The starting design was a 117-residue nanobody that sat against a patch made mostly of loops on the thioredoxin domain of monothiol glutaredoxin-4 from Schizosaccharomyces pombe. All structures and binding effects described here were predicted by computation, not measured.

Target sequence: SVEITFVEQFQEILQNGKEQIILLNFYAPWAAPCKQMNQVFDQFAKDTKNAVFLKIEAEKFSDIAESFDVNAVPLFVLIHGAKVLARISGANPQKLKAAIDEYIQ

Starting nanobody: QLQLVESGGGLVQAGGSLRLSCTASGSADRMGWFRQGPGKEREFVASIRVSSGTTYYVDSVKGRFTISRDNAKNTLYLQMNSLKSEDTAVYYCAAAYRSIDEVKLHWGKGTRVTVSS

In silico complex, binder last:
Amino acid sequence: SVEITFVEQFQEILQNGKEQIILLNFYAPWAAPCKQMNQVFDQFAKDTKNAVFLKIEAEKFSDIAESFDVNAVPLFVLIHGAKVLARISGANPQKLKAAIDEYIQ
Amino acid sequence: QLQLVESGGGLVQAGGSLRLSCTASGSADRMGWFRQGPGKEREFVASIRVSSGTTYYVDSVKGRFTISRDNAKNTLYLQMNSLKSEDTAVYYCAAAYRSIDEVKLHWGKGTRVTVSS
């Protein structure tokens, strides 16, 4: 997975990846449910081809988080062609896996 | 839902002190302060775990800033001493509480701190 470290990086990935499915992981590093799900997310990224997996620290990148209406973490957002396909709230590995299987080959 | 109201910001000379306050309309599991300087990303400053009183600080403020909470008044404080120009930022009160499989995040509107040299 790719950790977002500055806003222009995120914008470039979205622009260049319009034809790809992009899965966003909004997290807070101090939150136990996020610590759990970040490990799960990284493993799913290794197991899944044909999608871009991004990690975004919601409190650091507050403008990005606001644009996706993030008010609780973890939040996973599936995007294709600038459209949100799904939002998966909370630390639920099975729900996230099901969404990946549904939208990503 | 949870409302956070900050106060105490202002203009201060380097080496000076300010005390920020944040009054919460409800309880949280963790409260803290973040700041955003000109042209920078929002960064963590300090937090306090409400149940234990345990505090955490970013290294750049250790020994200069003290976070505390008055439980009776439901008010969070940040005492800022030995202020430096790099402390100039909008300071945001933040609160978090655990729900079932997630942590809900709440932010105040922010209070501006300007440190002049």

Residues are numbered sequentially along each chain, not by an antibody scheme. The binder's third variable loop, CDR3, supplied much of the interface: Asp101, Val103 and Leu105 made backbone-to-backbone hydrogen bonds with target Ala91, Val73 and Asn71, respectively. Binder Arg30, Ala96, Val103 and Leu105 gathered around target Trp30. From the nanobody's framework, Phe34 and Trp107 rested against target Glu59, and Glu41 against target Lys60 and Phe61.

The first trial, R49Y, replaced a CDR2 arginine that had no consistent contact with the target. What the change did, basically, was boost predicted binding, and the variant became the current lead. Tyr49 had no consistent contact either, but binder Arg98 now reached target Pro33, so the benefit may have come indirectly, through how the loops settled.

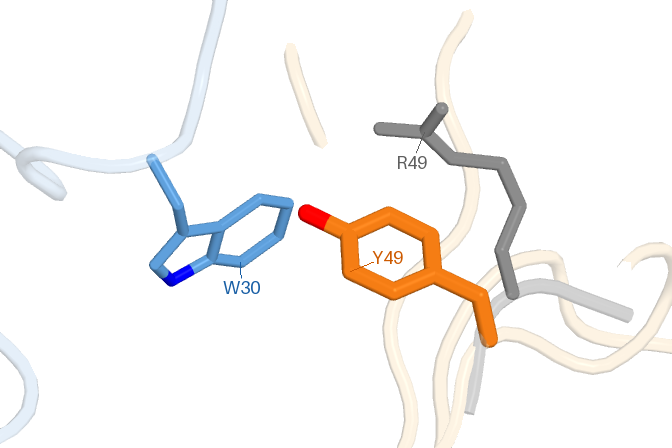
R49Y is shown near target Trp30, with the old side chain in gray, the new one in orange and the target in blue. Each close-up shows one of several predicted models, with close polar atoms joined by dashes; only those that persist from model to model count as bonds in the text.

L105M altered the CDR3 leucine that lay against target Trp30 and Val73. With this change, binding was predicted to be poorer, and leucine stayed. Met105 kept the Val73 contact and the backbone bond to Asn71, but touched target Glu59 instead of Trp30. A branched leucine probably fitted beside the tryptophan ring better than a flexible methionine.

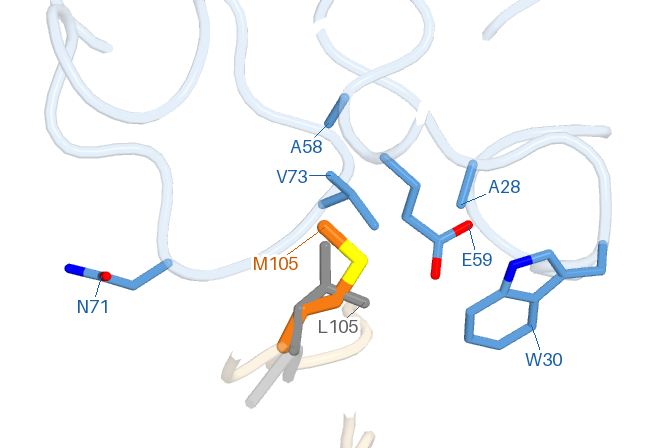
L105M is shown among target Trp30, Glu59, Asn71 and Val73.

R30L put leucine in place of the CDR1 arginine that leaned on target Trp30. One would expect this variant to bind far more weakly than the current lead. It could not be placed reliably on the target. Arginine can lay its flat, positive tip over an aromatic ring, a cation–π interaction, and losing that is a plausible explanation.

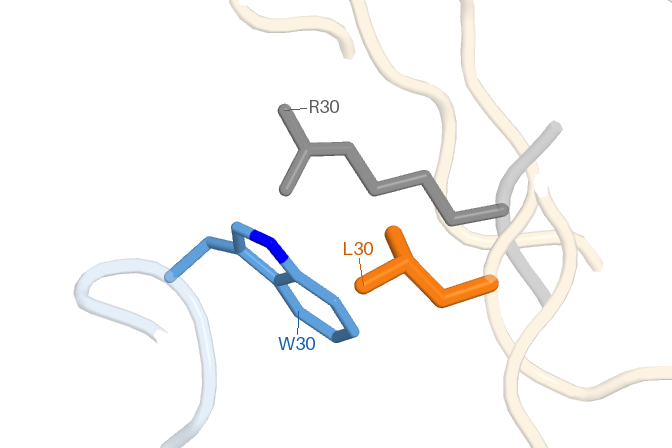
Binder change R30L is shown beside target Trp30.

D101V replaced the CDR3 aspartate that touched target Gly90 and Ala91. Its effect was to reduce predicted binding sharply. No dependable binding arrangement emerged. Valine could in principle make the same backbone bond, which suggests that the side chain mattered too, through its charge or its influence on loop shape.

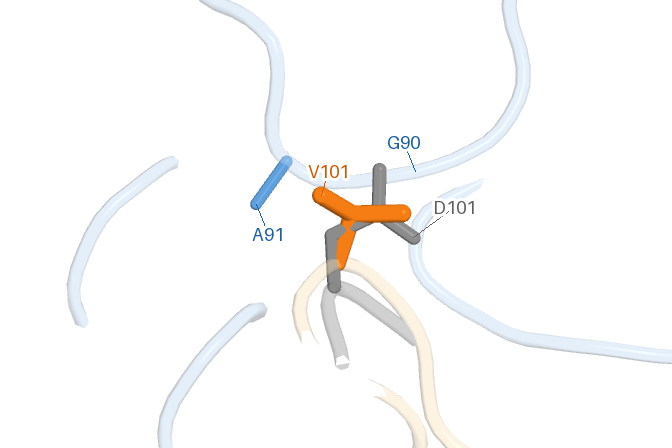
D101V is shown with target Gly90 and Ala91.

R30I tried isoleucine where the binder's arginine met target Trp30. Binding was likely to be much poorer, according to the prediction, and the nanobody's position was uncertain. As with leucine, a branched hydrocarbon seemed unable to stand in for a long, charged side chain.

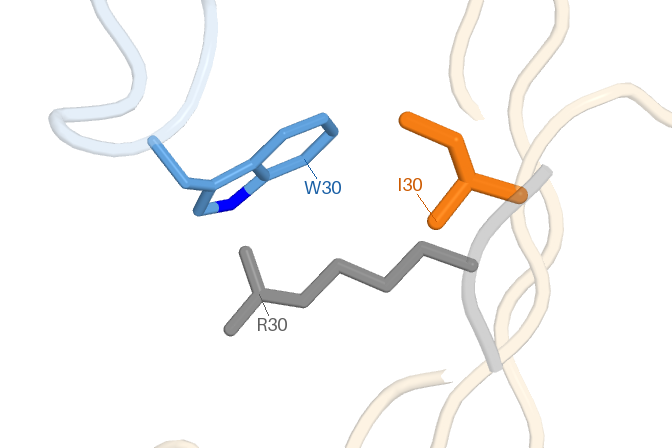
Binder change R30I is shown next to target Trp30.

L105G removed the side chain that contacted target Trp30 and Val73. The variant was expected to bind far more weakly than the current lead, and no convincing complex was found. Glycine probably left a gap in the hydrophobic packing and loosened the backbone that paired with target Asn71.

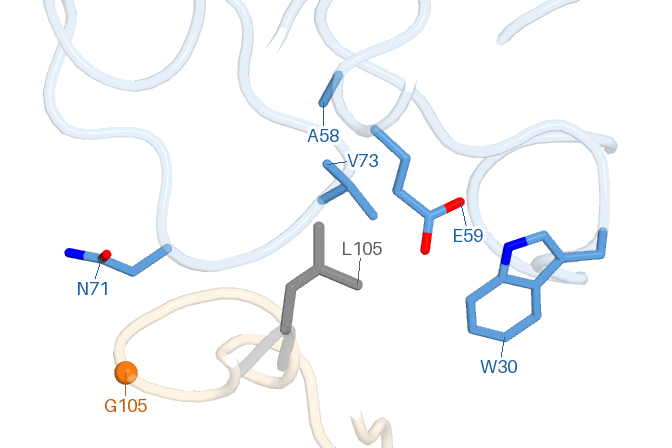
L105G is laid onto the earlier design's pose, near target Trp30, Asn71 and Val73.

R30F exchanged the arginine beside target Trp30 for an aromatic ring. What this did was cut predicted binding severely, leaving no trustworthy placement. Aromatic rings often stack well, but phenylalanine apparently lacked the reach or charge that suited this spot.

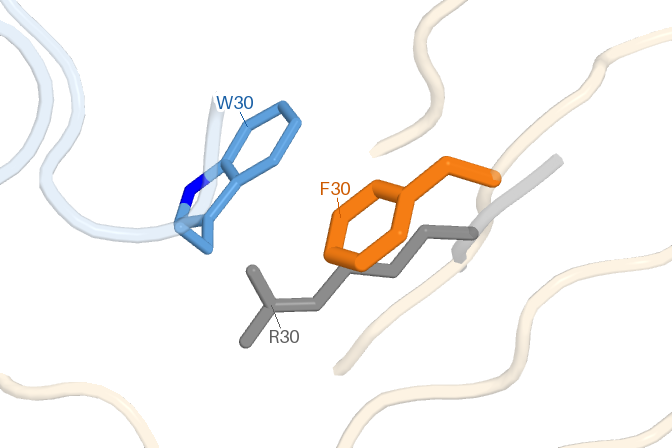
Binder change R30F is shown with target Trp30.

E102I replaced the CDR3 glutamate that rested on target Ala72. With isoleucine there, modelled binding was far poorer. The complex was too uncertain to read contacts from, although the loss of an acidic, flexible side chain may have unsettled the loop.

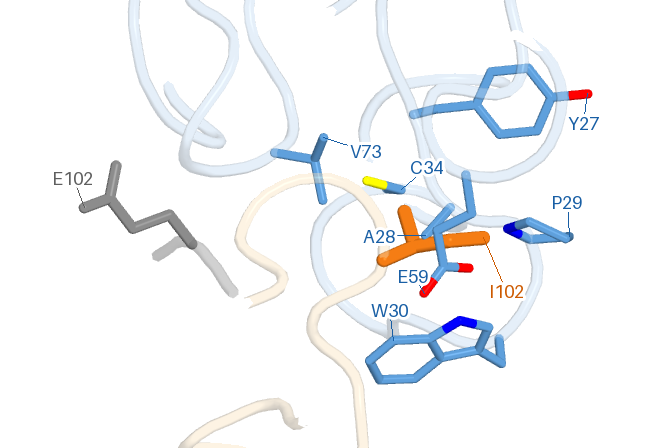
E102I is superimposed on the earlier design's pose, with target residues including Trp30, Glu59 and Val73.

I100D placed an acid at a CDR3 position where isoleucine had no lasting contact with the target. One would expect this variant to bind more tightly, and it became the current lead, carrying R49Y+I100D. Asp100 made no lasting contact either, so the contacts did not explain the gain. A polar residue may simply have suited this part of the loop.

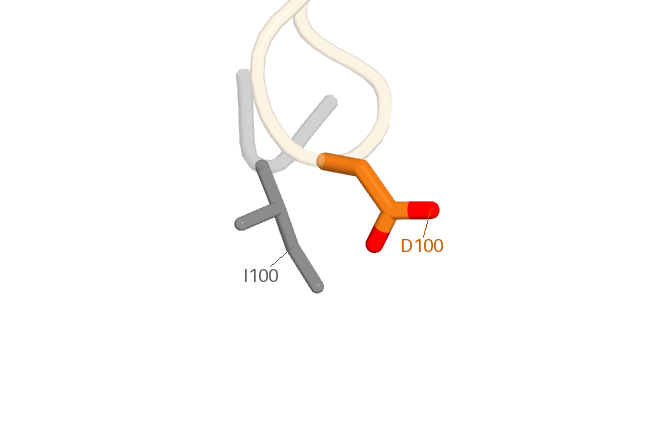
I100D is shown with no target residue close enough to be drawn.

L105Y introduced a large ring where leucine touched target Trp30 and Val73. The change greatly reduced predicted binding. Tyr105 hydrogen-bonded to target Glu59, and binder Arg42 gained a salt bridge with target Glu66. However, position 105 lost Trp30, while binder Val103, Trp107 and Glu41 lost target Pro33, Glu59 and Phe61, respectively. The ring seemingly shifted the interface, and new polar bonds did not repay the lost packing.

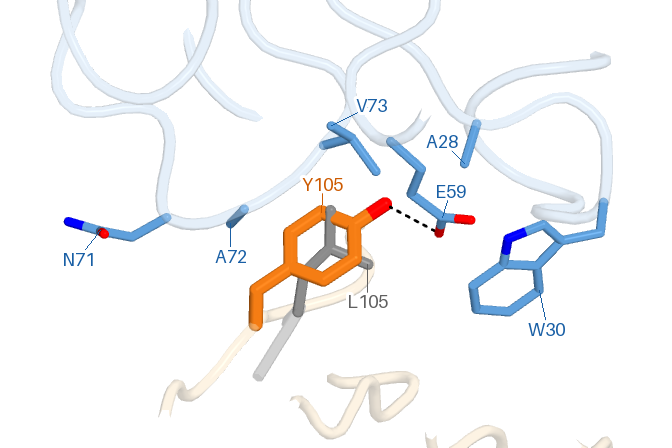
L105Y is shown among target Trp30, Glu59, Asn71 and Val73.

E102F put phenylalanine in place of the glutamate next to target Ala72. With this change, binding was predicted to be much poorer. Phe102 still touched Ala72, so the contacts offered no explanation. Together with E102I, the result suggested that this position preferred charge or polarity to hydrophobic bulk.

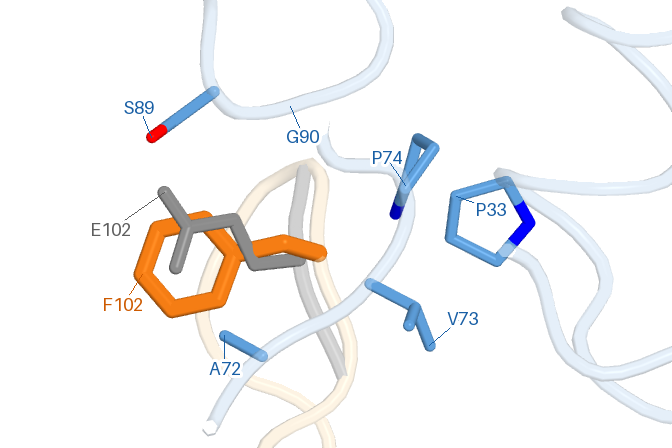
E102F is shown with target Ala72, Val73, Pro74 and Ser89.

D101Y replaced an aspartate that, in the current lead, touched target Gly90 and Ala91 and bonded to the Ala91 backbone through both its own backbone and its side chain. The variant was expected to bind far more weakly, and it had no well-defined position on the target. Tyrosine, like valine, removed the negative charge, a possible common cause.

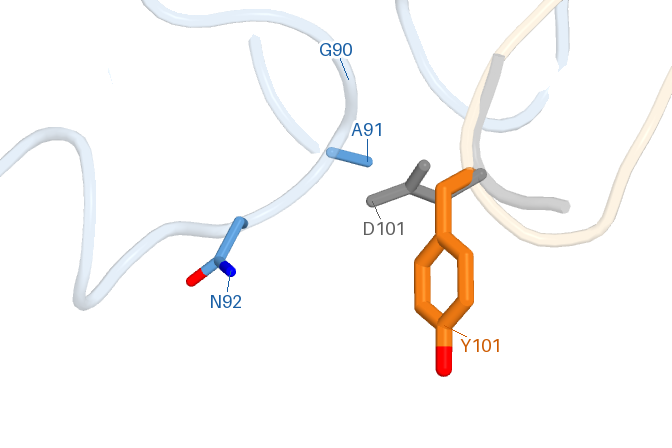
D101Y is shown beside target Gly90, Ala91 and Asn92.

R98F changed the CDR3 arginine that touched target Pro33. What it did was boost predicted binding greatly, making R49Y+I100D+R98F the current lead. Phe98 lay against target Trp30 instead, probably completing a more hydrophobic enclosure around that ring. This apparently outweighed losses nearby: binder Asp101 gave up target Gly90 and its side-chain bond to Ala91, and binder Glu102 left target Ala72.

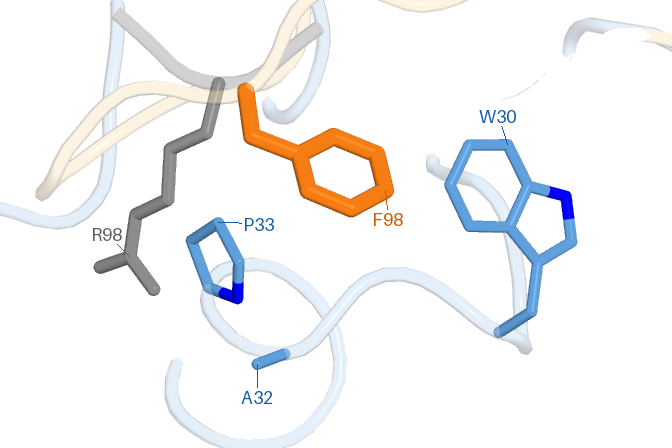
R98F is shown with target Trp30, Ala32 and Pro33.

R30V shortened the CDR1 residue that still leaned on target Trp30. With valine there, computed binding was far poorer. Val30 had no persistent target contact, presumably being too short, and Phe98 had evidently not made the arginine dispensable.

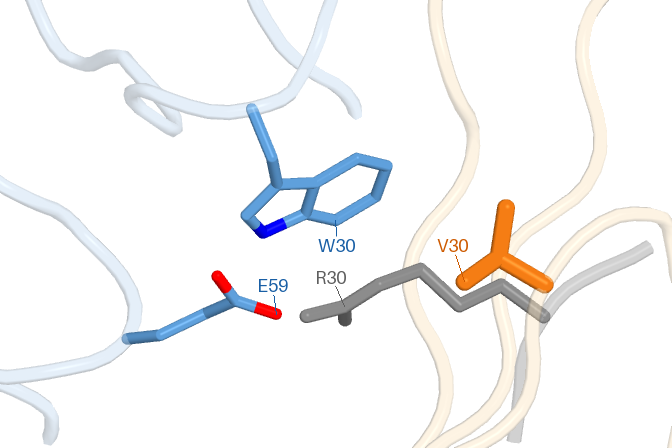
Binder change R30V is shown near target Trp30 and Glu59.

V103P altered the CDR3 valine that nestled against target Trp30, Ala31 and Pro33 and paired with the Val73 backbone. One would expect this variant to bind far more weakly than the current lead. No reliable complex was obtained. Proline lacks an amide hydrogen and restricts the backbone, so it probably disrupted both pairing and packing.

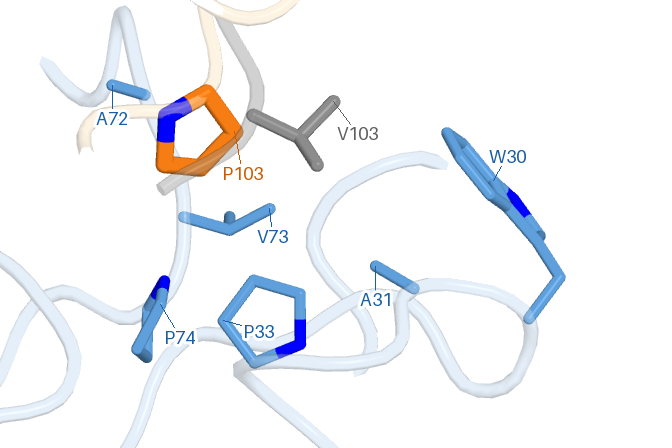
V103P is laid onto the earlier design's pose, among target Trp30, Ala31, Pro33 and Val73.

R30N swapped the arginine on target Trp30 for a small, neutral, polar residue. The effect was a steep fall in predicted binding. Asn30 held no regular contact with the target, and binder Arg42 lost a backbone bond that it made to target Lys60 in the current lead. Polarity alone seemed insufficient here.

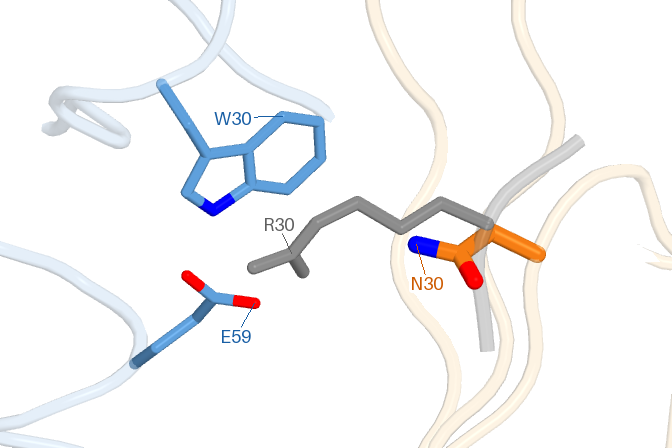
Binder change R30N is shown with target Trp30 and Glu59.

D101E lengthened the acid that touched target Ala91 and shared a backbone bond with it. Binding was predicted to be comparable, and the current lead kept its aspartate. Glu101 preserved the bond but not the packing. Set beside valine and tyrosine, which were tried in earlier leads, this suggested that charge mattered more than exact fit.

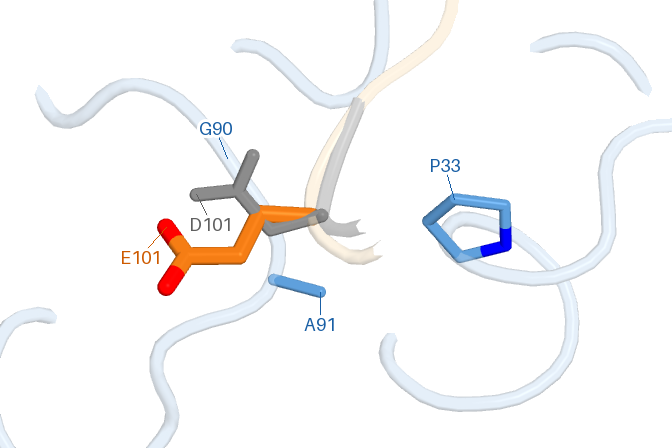
D101E is shown near target Pro33, Gly90 and Ala91.

R30Y put tyrosine where the binder's arginine met target Trp30. The variant was expected to bind far more weakly than the current lead. Tyr30 still touched Trp30, binder Tyr49 bonded to that residue's backbone, and binder Asp101 recovered its earlier contacts. Yet binder Phe98 lost Trp30, and binder Arg42 parted from target Lys60 and Ser62. The ring may have displaced Phe98, while lacking, like every replacement tried here, arginine's positive charge.

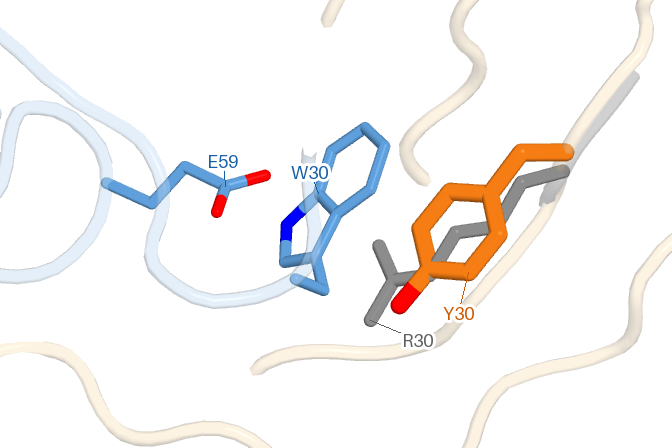
Binder change R30Y is shown beside target Trp30 and Glu59.

The best design overall was R49Y+I100D+R98F, which had a confidently modelled interface and was predicted to bind far better than the start.

Final nanobody: QLQLVESGGGLVQAGGSLRLSCTASGSADRMGWFRQGPGKEREFVASIYVSSGTTYYVDSVKGRFTISRDNAKNTLYLQMNSLKSEDTAVYYCAAAYFSDDEVKLHWGKGTRVTVSS

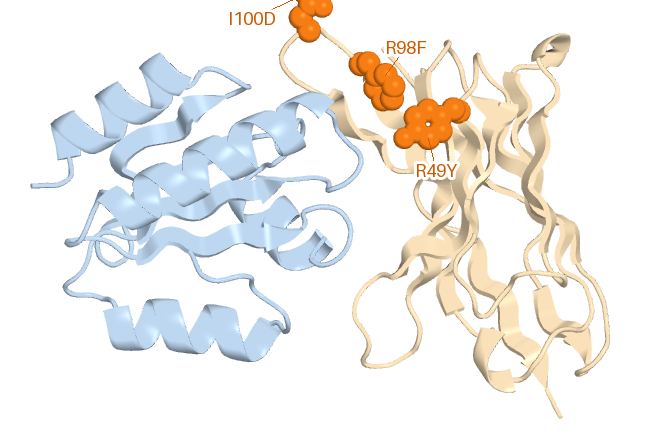
The whole final complex is shown with the target in pale blue, the binder in pale orange and the side chains changed by R49Y+I100D+R98F as orange spheres.

The predictions favored a binder that surrounded target Trp30 with Arg30, Ala96, Phe98, Val103 and Leu105, while the backbone at positions 101, 103 and 105 paired with target Ala91, Val73 and Asn71. Framework residues Phe34, Glu41, Arg42 and Trp107 covered the neighboring target stretch from Glu59 to Ser62. The preferred binder side chains were a long, positive arginine at 30, an aromatic ring at 98, a medium-sized branched leucine at 105, either acid at 101 and glutamate at 102. Tyr49 and Asp100 were favored too, despite making no consistent target contact.

The changes to avoid, by these predictions, were neutral replacements for binder Arg30, hydrophobic or aromatic residues at 101 and 102, proline at 103, and any side chain at 105 that gave up contact with target Trp30, even in exchange for a new hydrogen bond.